# Antibody substitutions at the surface of a cytidine deaminase

The starting design was an antibody Fv that sat against a cytidine deaminase from Bacillota, chiefly through its heavy-chain loops. All structures were computer models, and the effects on binding were predicted from them rather than measured.

Target sequence: MATTELIDLAVQASKNAYVPYSHFPIGAVLVAKDGRVFTGVNVENASFGLTNCGERTAIFKAVSEGALDFEELIVYGETEKPISPCGACRQVMAEFFAEDLKVTLVAKDKSTVVMTVKELLPYSFTDLT

Starting design: VH: EVQLVESGGGLVQPGGSLRLSCAASGYTSSLSVLNWVRQAPGKGLEWVGMIFLYSLTKRYNQKFKDRFTISVDKSKNTLYLQMNSLRAEDTAVYYCARMAKIEPSPFKTYWGQGTLVTVSS VL: DIQMTQSPSSLSASVGDRVTITCRASKTIFSNLAWYQQKPGKAPKLLIYSASNLESGVPSRFSGSGSGTDFTLTISSLQPEDFATYYCQQYFSTPWTFGQGTKVEIK

HC and LC mark residues of the binder's heavy and light chains, numbered sequentially along each chain; all other residues belong to the target.

In CDR-H1, HC Ser29 and Ser30 hydrogen-bonded to Glu5 in the target's first helix, while HC Leu31 lay against Glu5 and Leu6. In CDR-H2, HC Phe52 covered Val31 and Gly35, HC Tyr54 reached Glu72, and HC Arg59 formed a salt bridge with Asp69. CDR-H3 ran along a target strand, where HC Lys101 and Glu103 paired their backbones with that of Val37. The light chain made contact through LC Phe92.

Each candidate was built from the best design so far, the incumbent, and compared with it.

## HC Y54R

The binder was changed by HC Y54R, and a severe impairment of binding was predicted. HC Tyr54 had rested against Ala2, Leu6 and Glu72 and hydrogen-bonded to Glu72. With arginine, the complex could not be modelled reliably. Although arginine can pair with glutamate, its flexible, charged side chain was probably a poor replacement for a ring beside leucine. The starting design remained the incumbent.

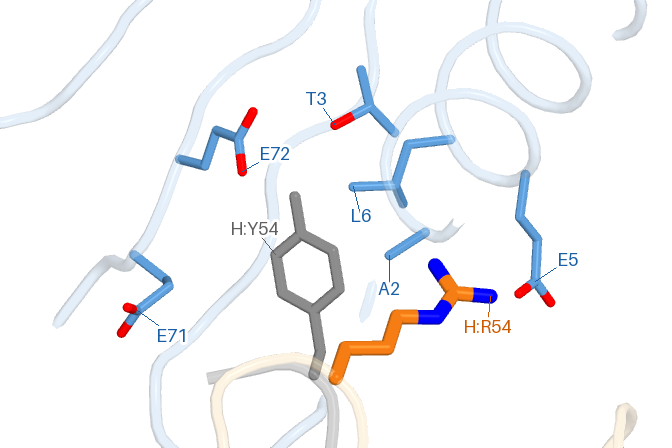
HC Y54R overlaid on the earlier pose near target Ala2, Leu6 and Glu72, with the old side chain gray, the new one orange and target residues blue. Each close-up shows one of several predicted models, with close polar atoms joined by dashes; the discussion ignores those that don't recur across predictions.

## HC S29D and E103M

The candidate with HC S29D and E103M was predicted to be far less able to bind. HC Ser29 had hydrogen-bonded to Glu5, while HC Glu103 had lain against Phe38, hydrogen-bonded to Thr39 and formed a salt bridge with Lys61. No dependable pose emerged. Aspartate could have repelled Glu5, and methionine cannot form a salt bridge, but the effects could not be separated. Neither substitution was kept.

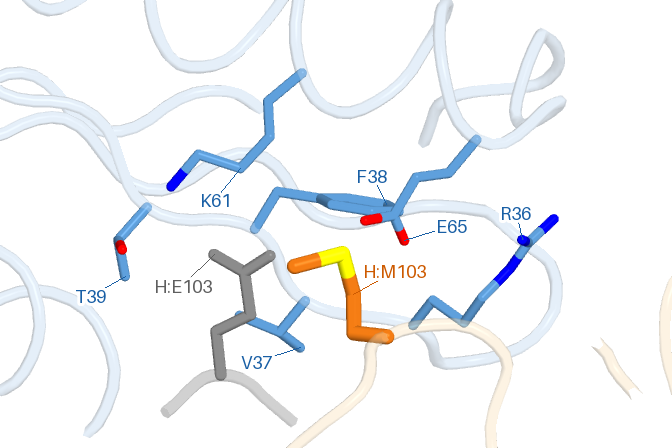
HC E103M overlaid on the earlier pose near target Phe38, Thr39 and Lys61.

## HC Y54V

Through HC Y54V, predicted affinity fell steeply, and the binder's placement became uncertain. Valine is hydrophobic but short and has no hydroxyl, so it presumably could neither fill the space HC Tyr54 occupied by Ala2 and Leu6 nor bond to Glu72. The candidate was discarded.

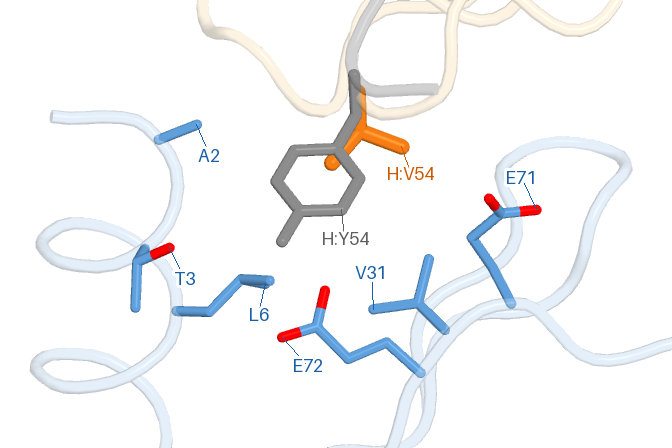
HC Y54V overlaid on the earlier pose near target Leu6, Glu71 and Glu72.

## HC S30R and F52Y

When HC S30R and F52Y were examined together, the prediction was greatly reduced binding, with no trustworthy pose. HC Ser30 had touched Ala2 and hydrogen-bonded to Glu5, and HC Phe52 had covered Val31 and Gly35. Either a bulky arginine at the helix or an added hydroxyl at that nonpolar patch might have interfered. Both substitutions were dropped.

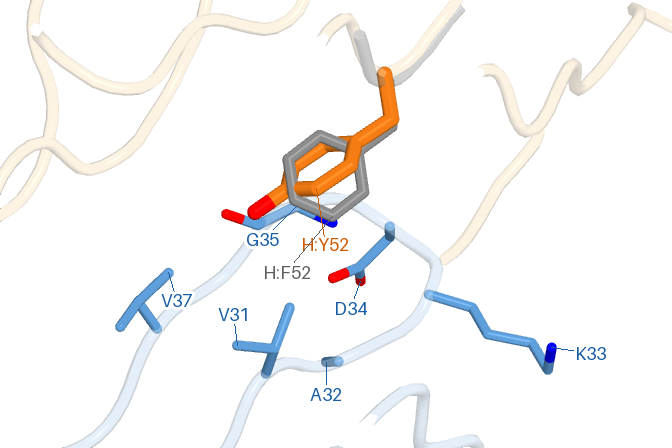
HC F52Y overlaid on the earlier pose near target Val31, Asp34 and Gly35.

## HC Y54F

Between HC Y54F and the incumbent, the predicted advantage lay heavily with the incumbent. Phenylalanine preserved the ring and removed only the hydroxyl that had bonded to Glu72, yet no convincing complex was obtained. Together with the arginine and valine results, this suggested that the site needed a ring and a hydrogen-bond donor in one side chain. HC Tyr54 stayed.

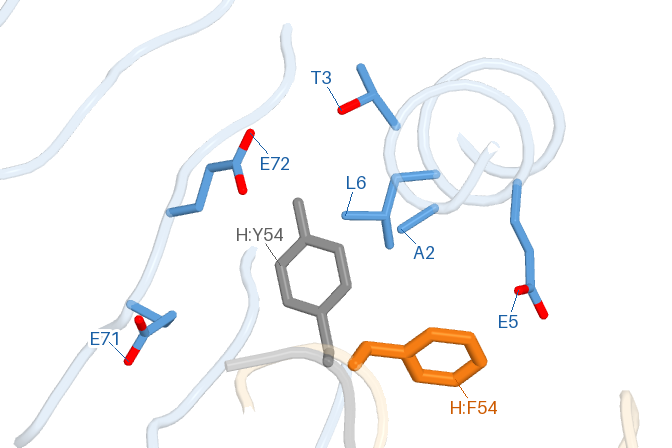
HC Y54F overlaid on the earlier pose near target Ala2, Leu6 and Glu72.

## HC S30R

With HC S30R alone, a large loss of binding was predicted. The small serine had fitted against Ala2 and Glu5, whereas the arginine candidate had no reliable placement. Size may have mattered more here than a charge complementary to Glu5. This substitution was enough to account for the earlier paired result, leaving the effect of HC F52Y unknown. Serine was retained.

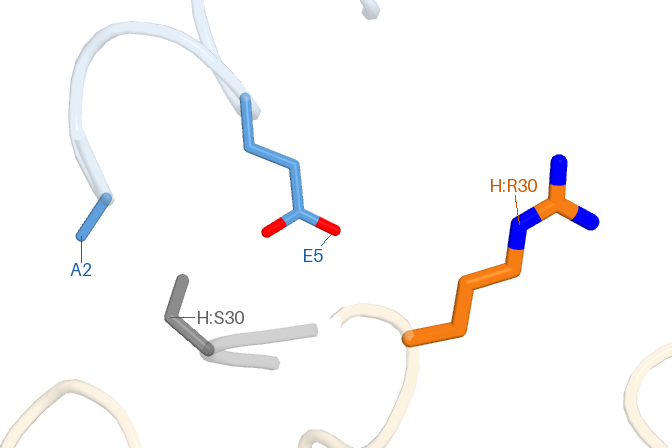
HC S30R overlaid on the earlier pose near target Ala2 and Glu5.

## LC F92N

The LC F92N candidate was predicted to be better able to bind. In CDR-L3, LC Phe92 had made a backbone hydrogen bond to Arg36 and pressed against Glu65 and Gly66. Asparagine kept the bond and gave up the packing. Meanwhile, LC Phe30 settled onto Gly66, and LC Asn32 hydrogen-bonded to the backbone of Glu65. Removing the ring apparently let CDR-L1 approach the end of this target helix. The candidate became the incumbent.

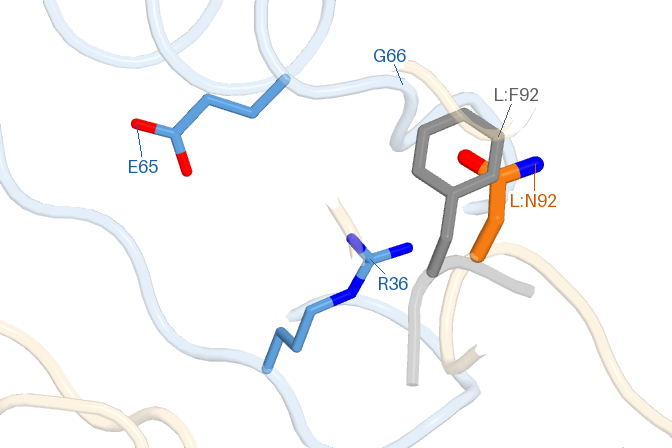
LC F92N near target Arg36, Glu65 and Gly66.

## HC I102Q

On substitution of HC I102Q, predicted affinity dropped sharply. HC Ile102 had packed against Val37, between the CDR-H3 residues that paired with its backbone. Glutamine gave no credible pose, perhaps because a polar amide suited this hydrophobic contact poorly. It was not carried forward.

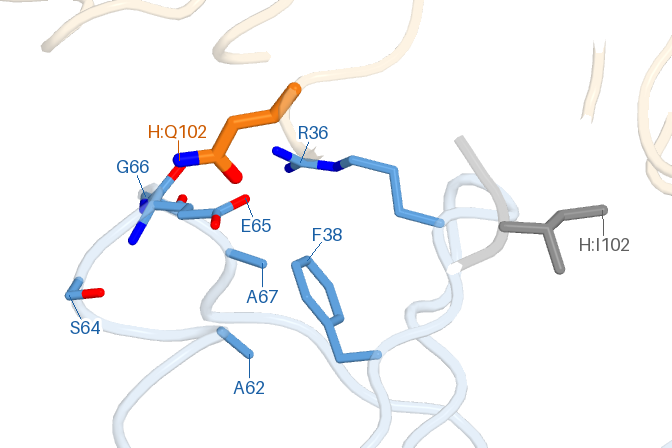
HC I102Q overlaid on the earlier pose, with target Arg36, Phe38 and Glu65 among the residues drawn.

## HC V33T and E103D

For HC V33T with E103D, the prediction was enhanced binding. HC Val33 had packed against Gly35, whereas threonine only grazed Asp34 and Gly35. HC Asp103 preserved the glutamate's backbone pairing with Val37, its contact with Phe38, its hydrogen bonds to Thr39 and its salt bridge with Lys61. It no longer packed against Val37 or placed a negative charge close to Glu65, and HC Ile102 gained contact with Leu9.

Relief of charge repulsion by the shorter acid was a plausible explanation, although neither substitution was tested alone. Both entered the incumbent.

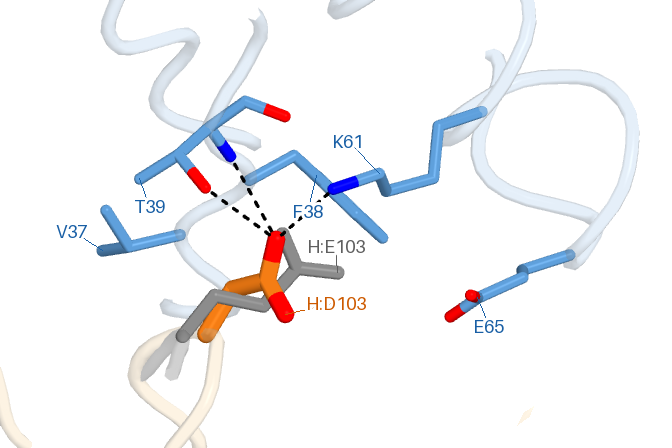
HC E103D near target Thr39, Lys61 and Glu65.

## HC K101N and P104T

Against HC K101N with P104T, the incumbent held a wide predicted advantage. Like the lysine, HC Asn101 touched Arg36 and paired with the Val37 backbone. HC Thr104 touched Thr39, where proline had made no steady contact, but HC Ile102 lost Leu9. These modest shifts did not readily explain so large a decline. The pair was set aside.

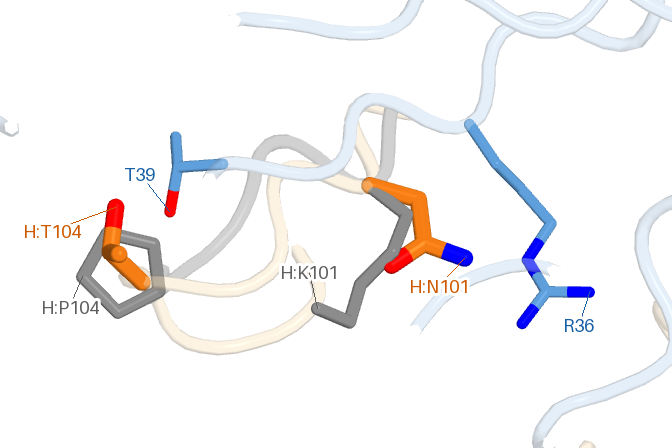
HC K101N and P104T near target Arg36 and Thr39.

## LC Y91L

The binder was next changed by LC Y91L, and improved binding was predicted. Tyrosine and leucine alike only brushed Arg36 from this CDR-L3 position, so the contacts offered no explanation. The candidate became the incumbent.

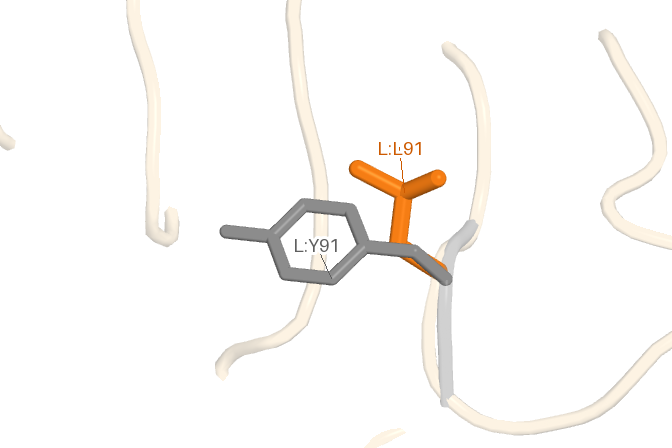
LC Y91L, with no target residue close enough to be drawn.

## HC I102V

The HC I102V candidate was predicted to bind about as well as the incumbent. Isoleucine had touched Leu9 and Val37, while the shorter valine reached only Val37. Considered alongside glutamine, this implied that a branched hydrophobic side chain against Val37 mattered more than the reach to Leu9. The incumbent kept isoleucine.

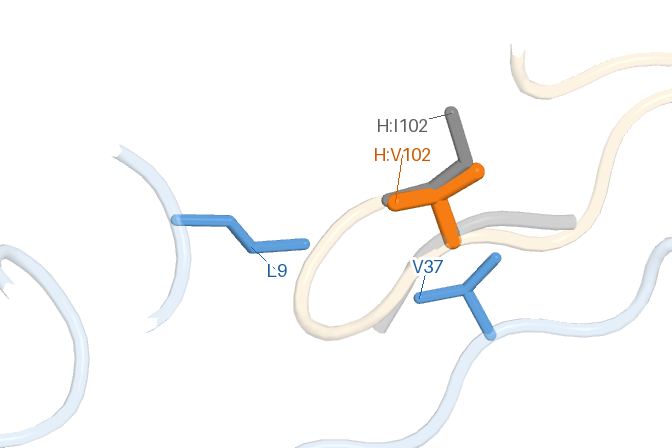
HC I102V near target Leu9 and Val37.

## HC K101N and P104T with LC Leu91

When HC K101N and P104T were introduced into the current incumbent, predicted affinity again fell steeply. Here HC Lys101 had packed against Arg36 and formed a salt bridge with Glu65. Asparagine lost both interactions, keeping only the backbone bond to Val37. Neither proline nor threonine at HC position 104 touched the target steadily. The lost bridge may have contributed, but the pair had also fared badly against an incumbent that lacked it. Neither substitution was adopted.

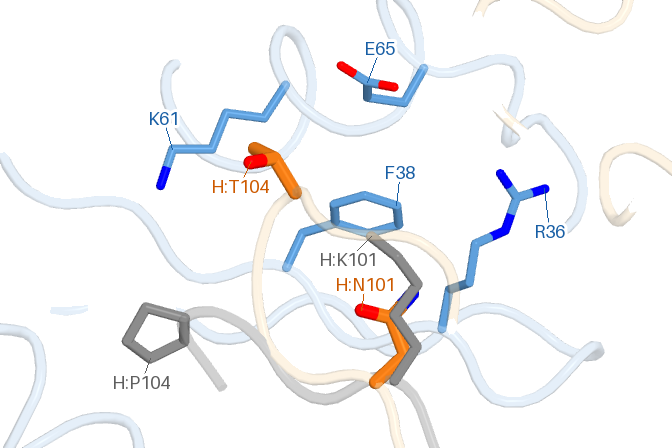
HC K101N and P104T near target Arg36, Phe38, Lys61 and Glu65.

## HC S55P

For HC S55P, the prediction was much weaker binding. Serine and proline both touched Glu71, but the binder shifted, separating HC Met50 from Asp34 and HC Ile102 from Leu9. Proline restricts backbone geometry and may have distorted CDR-H2, with consequences across the interface. Serine was retained.

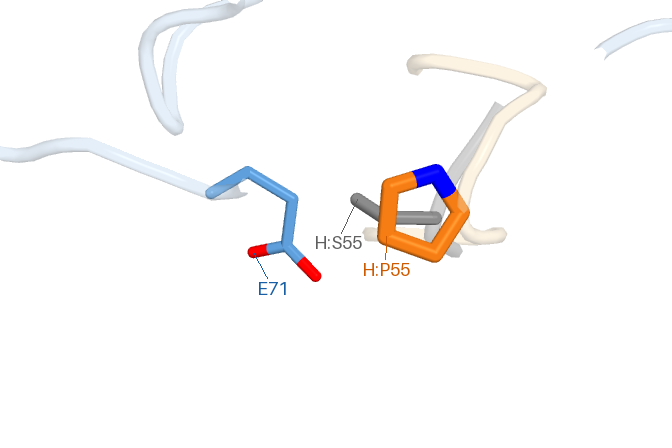
HC S55P beside target Glu71.

## HC T28I and K101N

Comparison of HC T28I plus K101N with the incumbent gave the incumbent a large predicted advantage. Neither residue at HC position 28 made steady contact. HC Asn101 kept the contacts with Arg36 and Val37 and added Gly35, but lost the salt bridge to Glu65.

Elsewhere, HC Ser30 bonded to Glu5, HC Thr33 bonded to the Asp34 backbone, and HC Phe107 met Arg36. However, HC Asp103 lost Phe38 and its bond to the Thr39 backbone. The gains apparently did not offset a loosened CDR-H3, though neither substitution could be blamed individually. The incumbent stood.

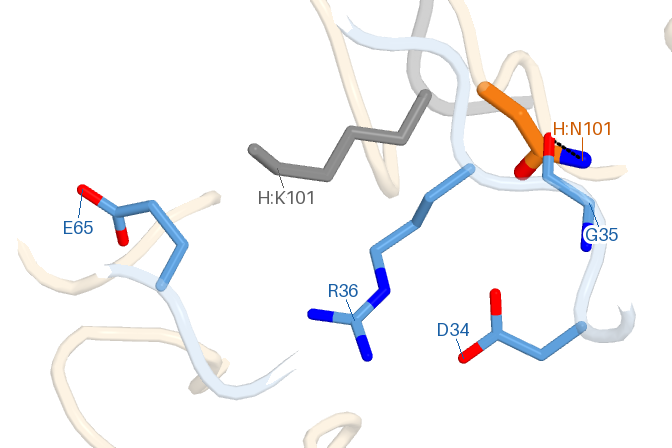
HC K101N near target Gly35, Arg36 and Glu65.

## HC P104T

With HC P104T alone, a severe impairment of binding was predicted. Neither proline nor threonine held a steady target contact. HC Ser30 gained a hydrogen bond to Glu5, while HC Lys101 lost its packing against Arg36. Proline probably acted indirectly, by holding CDR-H3 in shape. Its loss could therefore have accounted for the results with K101N and P104T together, and the candidate was discarded.

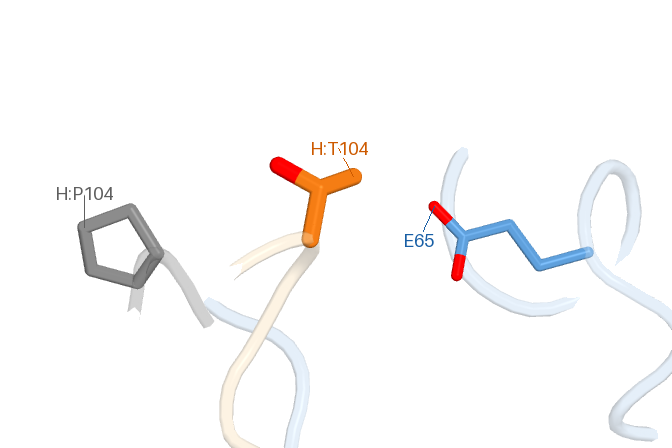
HC P104T near target Glu65, with the old binder overlaid on the new pose.

## The final design

The best design carried HC V33T and E103D with LC F92N and Y91L. It was predicted to bind far better than the starting design, and its interface was modelled with confidence.

Final design: VH: EVQLVESGGGLVQPGGSLRLSCAASGYTSSLSTLNWVRQAPGKGLEWVGMIFLYSLTKRYNQKFKDRFTISVDKSKNTLYLQMNSLRAEDTAVYYCARMAKIDPSPFKTYWGQGTLVTVSS VL: DIQMTQSPSSLSASVGDRVTITCRASKTIFSNLAWYQQKPGKAPKLLIYSASNLESGVPSRFSGSGSGTDFTLTISSLQPEDFATYYCQQLNSTPWTFGQGTKVEIK

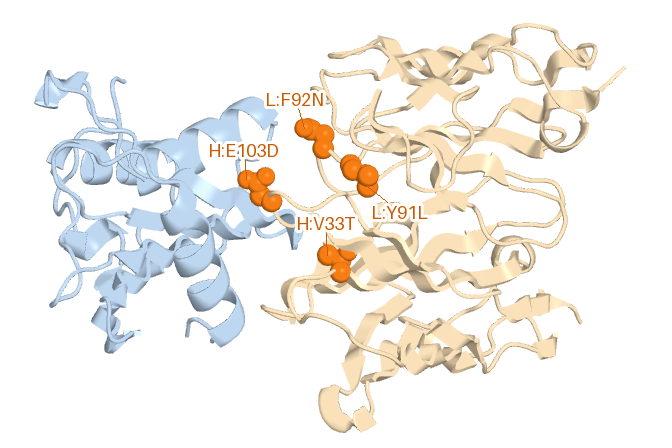
The final complex, with the target pale blue, the binder pale orange and side chains that differ from the start as orange spheres.

## What this target wants from a binder

The predictions favored a CDR-H3 paired with the target strand at Val37. This called for a branched hydrophobic residue, isoleucine or valine, at HC position 102 and proline at HC position 104. Aspartate at HC position 103, adopted together with HC Thr33, engaged Thr39 and Lys61 without crowding Glu65. HC Lys101 bridged to Glu65, and every candidate replacing it fared much worse, although it was never changed alone.

Near the target's first helix and Glu72, the models favored tyrosine at HC position 54 and serine at HC positions 30 and 55. HC Ser29, Leu31, Met50, Phe52 and Arg59 supplied further contacts whose individual importance was untested. In the light chain, LC Asn92 was preferred to phenylalanine, with LC Phe30 and Asn32 meeting the target around Glu65 and Gly66. LC Leu91 was favored for reasons the contacts did not reveal.

The predictions argued against replacing HC Tyr54, even with phenylalanine, and against bulky arginine at HC position 30, polar glutamine at HC position 102, proline at HC position 55 and threonine in place of HC Pro104.